Side-chain swaps in a minibinder against Ice-binding protein 1

The target is the BIG2 domain of Ice-binding protein 1 from Shewanella frigidimarina.

Target sequence: TALAITPVNPSLAKGLTKQFMATGTYSDGTSPDVTTSVTWSSANTLVATVNASGLASGVAIGSSIITASLGS

Starting binder sequence: MSSEEEEEEEAKLLASLRADKKALRKLMEEVKKGKKLVPALVVPPPENASKEVQKLLEEMQKMMEEFQKLAAQ

This is the structural model for those sequences.
Amino acid sequence: TALAITPVNPSLAKGLTKQFMATGTYSDGTSPDVTTSVTWSSANTLVATVNASGLASGVAIGSSIITASLGS
Amino acid sequence: MSSEEEEEEEAKLLASLRADKKALRKLMEEVKKGKKLVPALVVPPPENASKEVQKLLEEMQKMMEEFQKLAAQ
């Protein structure tokens, strides 16, 4: 299963939000929206947070990696 | 804003970006081992970014492009 995320390099100012989307590509050739099925995490929640629906919120100046993962 | 505050904020941003670059390398190794994950990089608005910050962001954007190709396999 291939996995894609959009946007890849967003800018996000303190106090604003950005909705992320994840798309999976399956062996049957379909590419469904899996945004609510993946696990979302932020590497630095003091800079940006993300909820289970993929909605990220800017907290402070800096950068963070937002990760969408399937399975483990 | 004083010059000292501007230097401190840039130093924090550079440190944050360098930590993210290191984390990206680690995540790439996990995907090579079969983990199904894909990252996005949240950055501050690019206004008034120093040349050092701009150069590091360009490096990370290239790493992100490579990562997207890896995750698409």

All structures and changes in binding described here come from computation, not from measurement.

Round 1. The starting binder is the first parent sequence. Its strand residue Ala40 sits against target Ile5, Val8 and Phe20 and shares a backbone hydrogen bond with Ile66. What does p.Ala40Trp do? Result: The variant comes out far behind in the prediction and is dropped. It cannot be placed reliably on the target, probably because the space that suits a methyl group cannot hold tryptophan's rings.

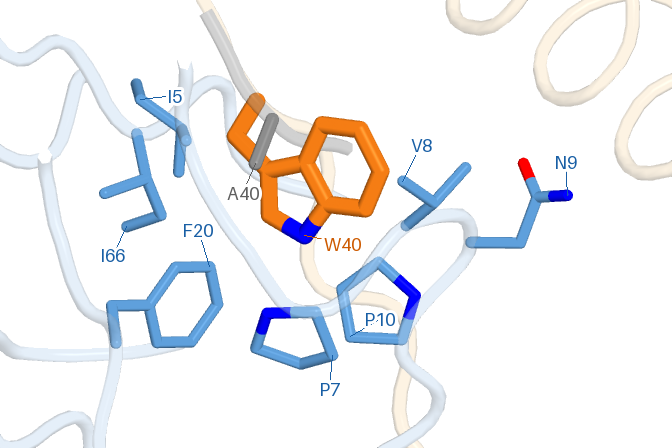
The p.Ala40Trp swap near target Ile5, Val8, Phe20 and Ile66, with the old side chain gray, the new one orange and target residues blue. Throughout, dashed lines are the polar contacts of just the one model drawn; a bond that most other predictions lack is treated as absent in the text.

Round 2. In the binder, Lys12 has no lasting target contact, strand residue Pro44 grazes target Ser11, Leu12 and Gly62, and Gln61 brushes target Asn9. How does p.Lys12Ala/p.Pro44Ile/p.Gln61Glu fare? Result: It is expected to enhance affinity and becomes the parent sequence. Ile44 nestles against target Leu12, Val47, Gly58, Ala60 and Ile61 and forms a backbone hydrogen bond with Gly62. Glu61 meets target Asn9, while Ala12 stays clear. Isoleucine offers nonpolar bulk and the backbone NH that proline lacks, making it the likeliest contributor, though the swaps are not separated.

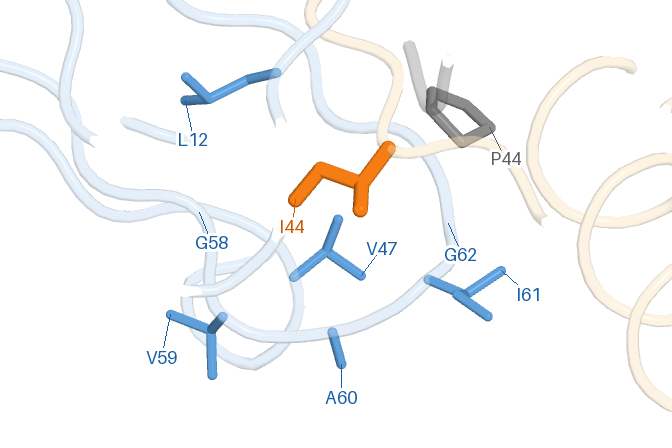
The p.Pro44Ile swap among target Leu12, Val47, Ile61 and Gly62.

Round 3. Ala23, in the binder's first helix, only skims target Ile65, and loop residue Asn48 has no regular partner. What follows from p.Ala23Lys/p.Asn48His? Result: The pair comes out slightly behind in the prediction, so the parent sequence stays. Lys23 leans on target Ile65 and His48 remains free. Binder Ala71 loses its backbone hydrogen bond to target Leu3, which may help offset the gains.

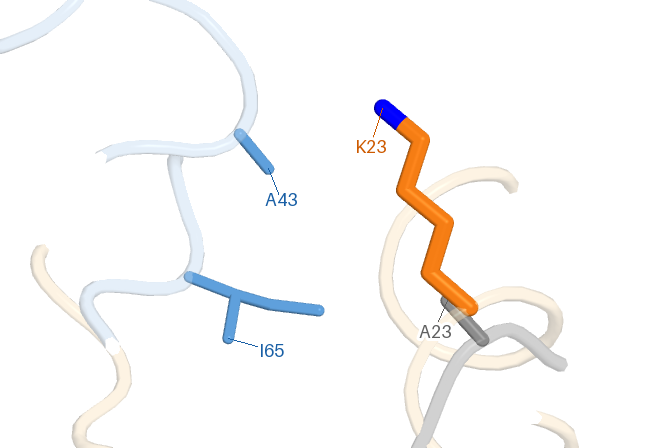
The p.Ala23Lys swap beside target Ala43 and Ile65.

Round 4. Binder Asp20 hydrogen-bonds to target Ser63 and touches Ile65. Binder Pro45 grazes target Ser11, Leu12 and Ile61, and Ala72 grazes target Ala2 and Leu3. What is the effect of p.Asp20Met/p.Pro45Phe/p.Ala72Phe? Result: These swaps are expected to reduce affinity greatly and are discarded. Met20 spreads over target Ala43 and Ser63 through Ile65, Phe45 meets target Ser11, and Phe72 meets target Ala2. However, position 20 loses its hydrogen bond and binder Met64 leaves target Val8 and Asn9, losses that may outweigh the added nonpolar contact.

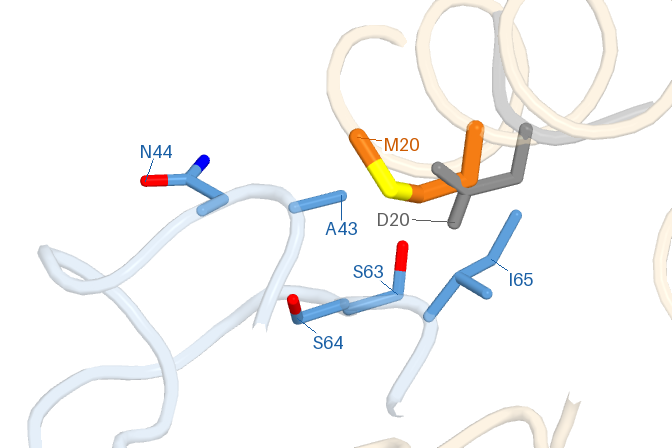
The p.Asp20Met swap with target Ala43, Ser63, Ser64 and Ile65.

Round 5. Glu10, in the binder's first helix, makes no consistent contact with the target. Where does p.Glu10Asn land? Result: It comes out ahead in the prediction and is carried forward. Asn10 also stays off the target, and the only addition is a distant contact between binder Lys36 and target Thr1. The contacts do not readily explain the gain.

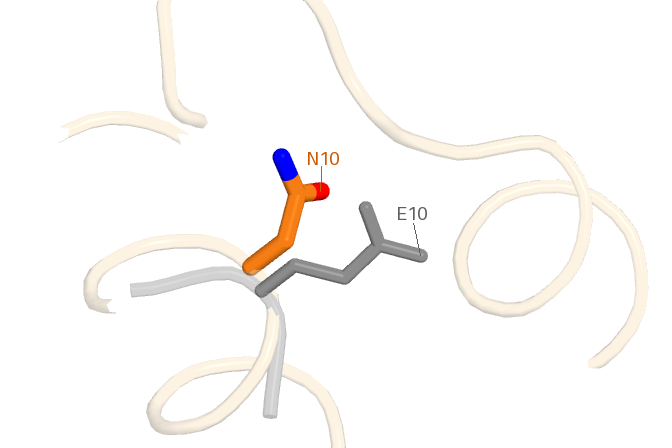
The p.Glu10Asn swap, with no target residue near enough to draw.

Round 6. Binder strand residue Pro39 lightly meets target Ile5 and Ile65 through Thr67, while loop residue Pro46 rests on target Ile61. What happens with p.Pro39Ser/p.Pro46Val? Result: Expected to enhance affinity slightly, this variant becomes the parent sequence. Ser39 hydrogen-bonds to target Thr67, and Val46 keeps the contact with target Ile61. The new bond, or a more regular strand without proline, could account for the gain, but neither swap is tested alone.

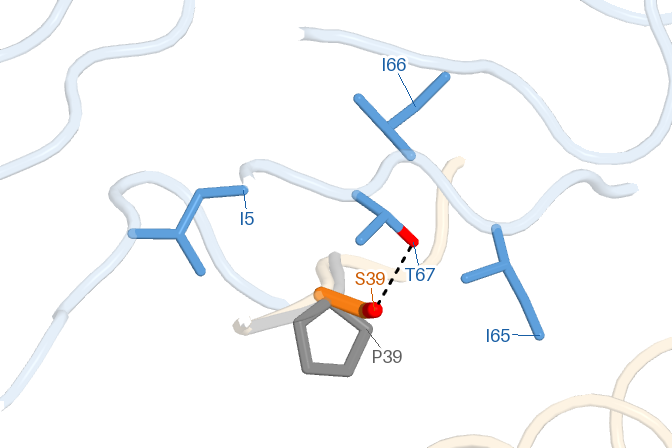
The p.Pro39Ser swap near target Ile5, Ile65, Ile66 and Thr67.

Round 7. Binder Ser39 bonds to target Thr67, and Val46 touches target Ile61. Binder Ile44 contacts target Lys14, Val47, Gly58, Ala60 and Ile61 and pairs with the backbone of Gly62. How does p.Ser39Pro/p.Ile44Pro/p.Val46Pro compare? Result: Restoring the prolines puts the design far behind in the prediction, and they are not kept. Pro39 and Pro44 make only glancing contact, without those hydrogen bonds, and Pro46 has no stable partner. Since the swaps at 39 and 46 bring only a slight gain in round 6, position 44 probably accounts for much of the drop.

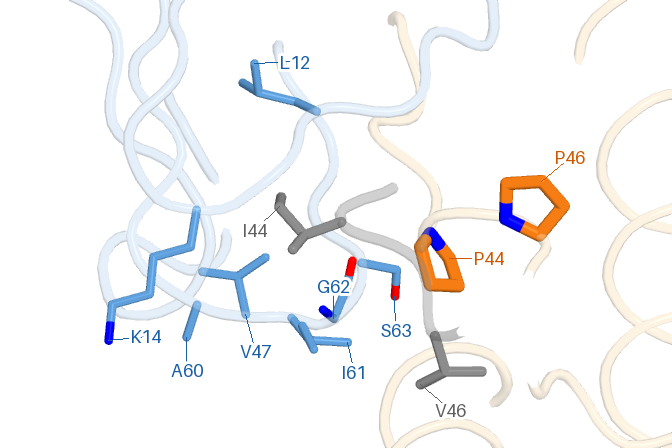
The p.Ile44Pro/p.Val46Pro swaps with target Lys14, Val47, Ile61 and Gly62.

Round 8. In the binder's second helix, Glu61 brushes target Asn9, and Ala72 brushes target Ala2 and Leu3. What does p.Glu61Tyr/p.Ala72Tyr change? Result: Predicted affinity is about the same, and the parent sequence stands. Tyr61 lies against target Asn9, and Tyr72 against target Ala2 and Ala4. These surfaces may be too exposed to reward an aromatic ring.

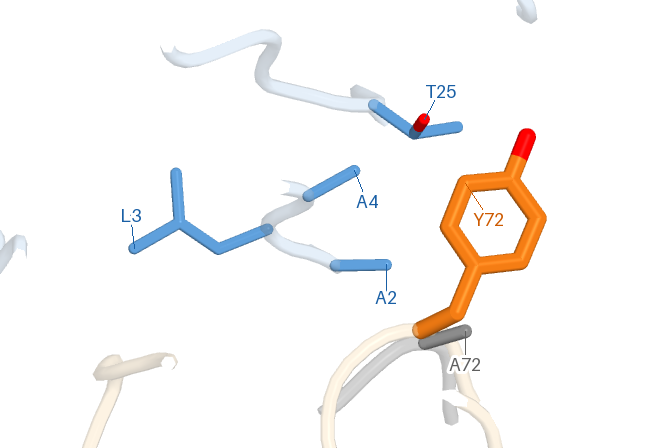
The p.Ala72Tyr swap near target Ala2, Leu3 and Ala4.

Round 9. Binder Ala23 skims target Ile65, Leu37 lies across target Thr67 and Ser69, and Ile44 occupies the patch around target Val47 while bonding to Gly62. What comes of p.Ala23Lys/p.Leu37Lys/p.Ile44Pro? Result: The combination is expected to reduce affinity and is set aside. Lys23 only grazes the target, and Lys37 keeps leucine's partners. Pro44 touches target Gly62 but gives up the backbone bond and the wider patch, again suggesting that proline suits this position poorly.

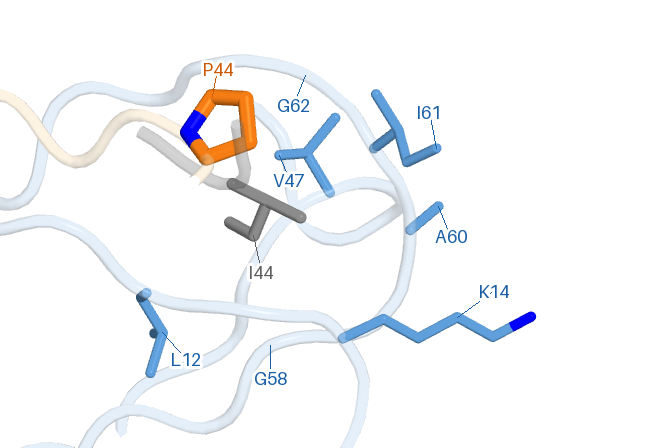
The p.Ile44Pro swap among target Lys14, Val47, Ala60 and Gly62.

Round 10. Binder Ala49 lies in a loop without any persistent target contact. Does p.Ala49Pro matter? Result: The prediction is essentially level, so the swap is not adopted. Pro49 also stays clear, although binder Pro45 settles against target Ser11. Proline is probably tolerated because this residue does not pair with the target's backbone.

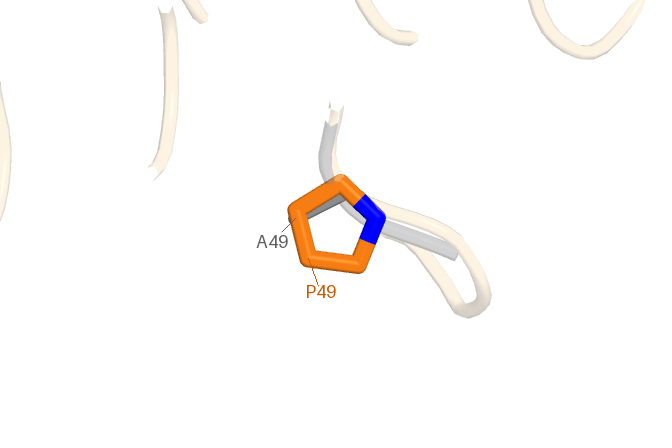
The p.Ala49Pro swap, with no target residue close enough to show.

Round 11. Binder Val38 contacts target Leu3, Ala4 and Ile5 and pairs with the backbone of Ala68, while binder Glu61 grazes target Asn9. How does p.Val38Thr/p.Glu61Gln perform? Result: Expected affinity hardly moves, and the parent sequence is retained. Thr38 keeps all of valine's contacts, and Gln61 still only grazes target Asn9. Threonine branches at the beta carbon as valine does, which may preserve the fit.

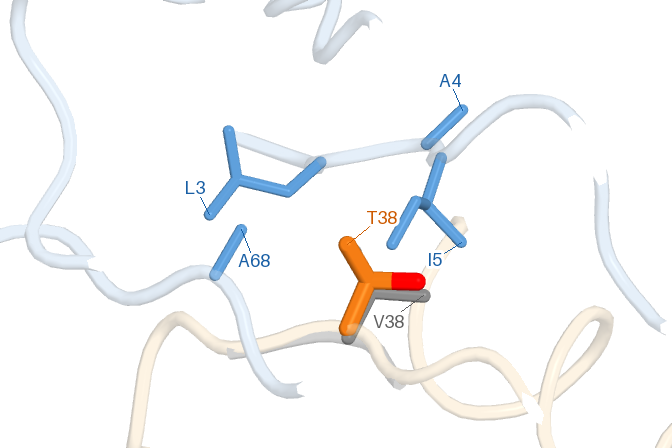
The p.Val38Thr swap beside target Leu3, Ala4, Ile5 and Ala68.

Round 12. Gln68, in the binder's second helix, rests against target Val8. What does p.Gln68Leu bring? Result: It comes out behind in the prediction and is dropped. Leu68 still meets target Val8, but binder Met64 loses target Val8 and Asn9. Although leucine suits a nonpolar partner chemically, its shape may shift how the helix sits.

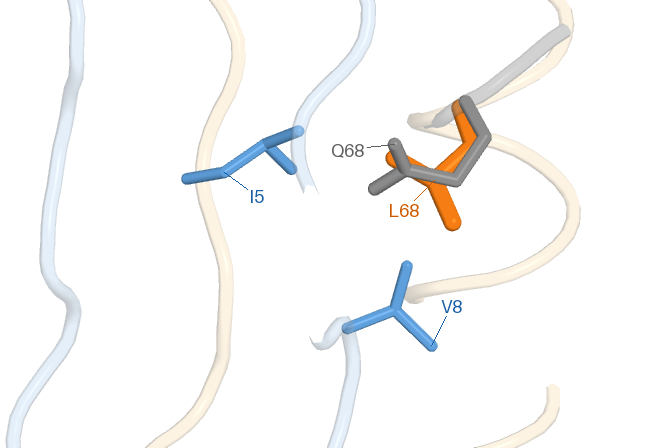
The p.Gln68Leu swap near target Ile5 and Val8.

Round 13. Binder Ser39 hydrogen-bonds to target Thr67, and Ala71 shares a backbone hydrogen bond with target Leu3. Where does p.Ser39Leu/p.Ala71Phe leave the design? Result: A large reduction in affinity is expected, and neither swap is kept. Both bonds disappear, with Leu39 turning to target Ile65 and Phe71 only skimming target Ala2 and Leu3. Binder Ala40 and Met64 also lose contacts, suggesting that bulk at one or both sites unsettles the interface.

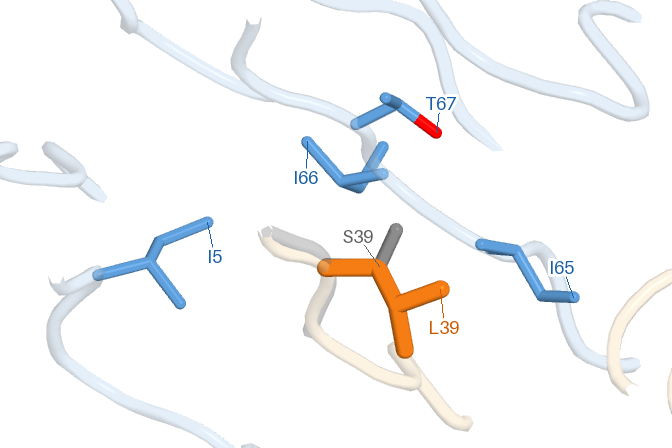
The p.Ser39Leu swap with target Ile5, Ile65, Ile66 and Thr67.

Round 14. Binder Ser16 and Asp20 both hydrogen-bond to target Ser63, and Asp20 also bonds to the backbone of target Ser64. Binder Leu37 covers target Thr67 and Ser69. What follows from p.Ser16Ala/p.Asp20Glu/p.Leu37Pro? Result: The variant falls far behind in the prediction and is rejected. No dependable bound arrangement emerges, so the cause is uncertain. Alanine removes a hydroxyl, glutamate lengthens a bonding side chain, and proline may distort the strand.

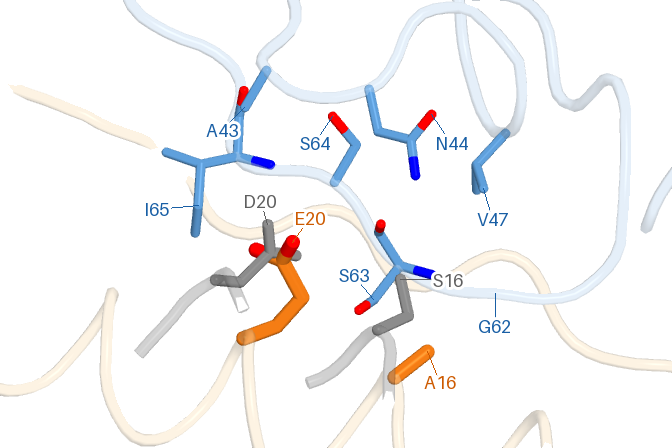
The p.Ser16Ala/p.Asp20Glu swaps near target Gly62, Ser63, Ser64 and Ile65.

Round 15. Binder Leu37 lies over target Thr67 and Ser69. How does p.Leu37Val fare? Result: It roughly ties in the prediction, leaving the parent sequence in place. Val37 reaches the same target residues, so a shorter side chain suited to strands appears sufficient.

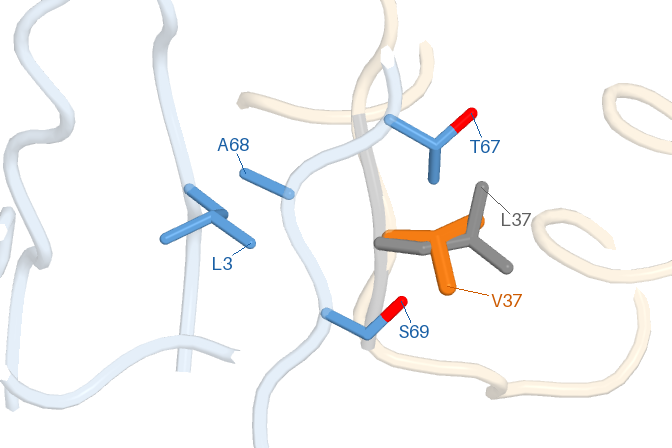
The p.Leu37Val swap beside target Thr67, Ala68 and Ser69.

Round 16. Binder Val38 sits against target Leu3, Ala4 and Ile5 with a backbone bond to Ala68, and binder Glu61 skims target Asn9. What is the effect of p.Val38Ile/p.Glu61Ser? Result: No appreciable change in affinity is expected, and the swaps are not carried forward. Ile38 preserves valine's contacts, and Ser61 hydrogen-bonds to target Asn9. That bond may add little because it replaces bonds to water.

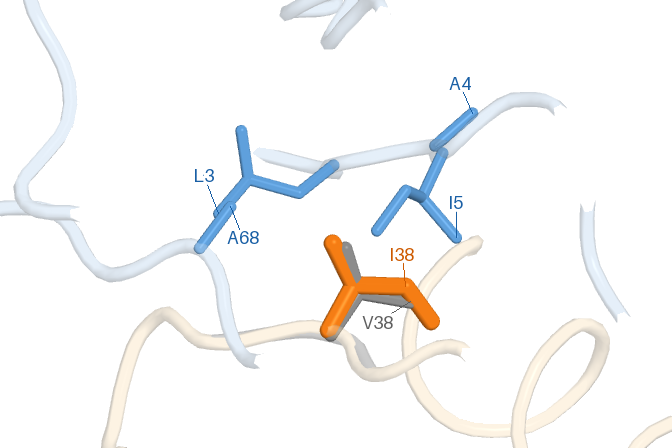
The p.Val38Ile swap with target Leu3, Ala4, Ile5 and Ala68.

Round 17. Binder Glu9 touches target Ile61, Leu13 touches target Gly62, and Ile44 fills the neighboring patch that includes target Val47. What happens with p.Glu9Val/p.Leu13Thr/p.Ile44Leu? Result: The trio comes out behind in the prediction and is discarded. Val9 keeps target Ile61, but Thr13 makes only faint contact. Leu44 retains the backbone bond and gains target Leu12 and Ala13 while losing Val47. Binder Ser16 and Leu17 lose backbone bonds to target Ser63, so either a loosened first helix or the altered fit at 44 could be responsible.

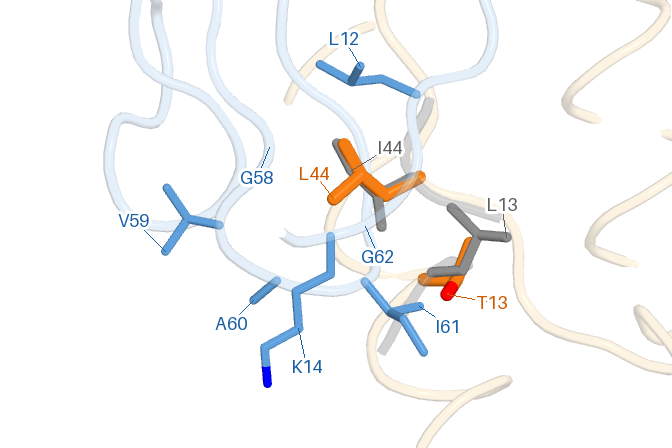
The p.Leu13Thr/p.Ile44Leu swaps among target Leu12, Lys14, Ile61 and Gly62.

Round 18. Binder Ala71 hydrogen-bonds through its backbone to target Leu3. What does p.Ala71Phe do alone? Result: It is expected to reduce affinity sharply and is not kept. Phe71 lies against target Ala2 and Leu3, but the hydrogen bond is gone, probably because the ring holds the backbones apart. This swap could explain round 13 by itself, leaving the effect of Leu39 unresolved.

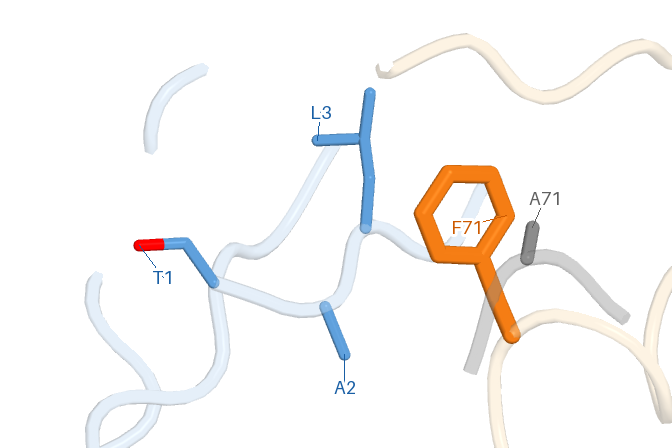
The p.Ala71Phe swap near target Thr1, Ala2 and Leu3.

The best design overall is the parent sequence from round 6, which carries p.Glu10Asn/p.Lys12Ala/p.Pro39Ser/p.Pro44Ile/p.Pro46Val/p.Gln61Glu. It comes out far ahead of the start in the prediction, and its interface is modelled with confidence.

Final binder sequence: MSSEEEEEENAALLASLRADKKALRKLMEEVKKGKKLVSALVVIPVENASKEVQKLLEEMEKMMEEFQKLAAQ

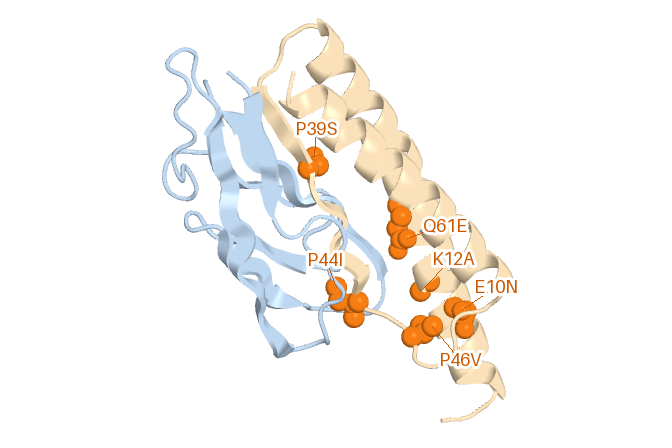
The whole final complex, with the target pale blue, the binder pale orange and side chains that differ from the start as orange spheres.

Against this target, the predictions favor a binder strand, residues 36 to 44, whose backbone pairs with target Gly62 through Leu70 on one side and Val8 through Leu12 on the other. Along it, they favor a small residue at 40 and accept valine, threonine or isoleucine at 38 and leucine or valine at 37. Isoleucine is preferred at 44, where it reaches target Val47 and bonds to Gly62, and serine at 39 may help modestly, though both are tested only alongside other swaps. Binder Val42, never varied, supplies nonpolar contact with target Leu12, Phe20 and Ile66.

In the binder's helices, the favored designs keep Leu13 against target Gly62, polar Ser16 and Asp20 bonded to target Ser63, Met64 and Gln68 beside target Val8, and a small Ala71 bonded to target Leu3. Position 61 appears tolerant, and asparagine at 10 is favored for no evident reason. The predictions argue against large rings at 40 and 71, leucine at 68, proline at 44 and, more generally, side-chain bulk gained at the cost of backbone hydrogen bonds.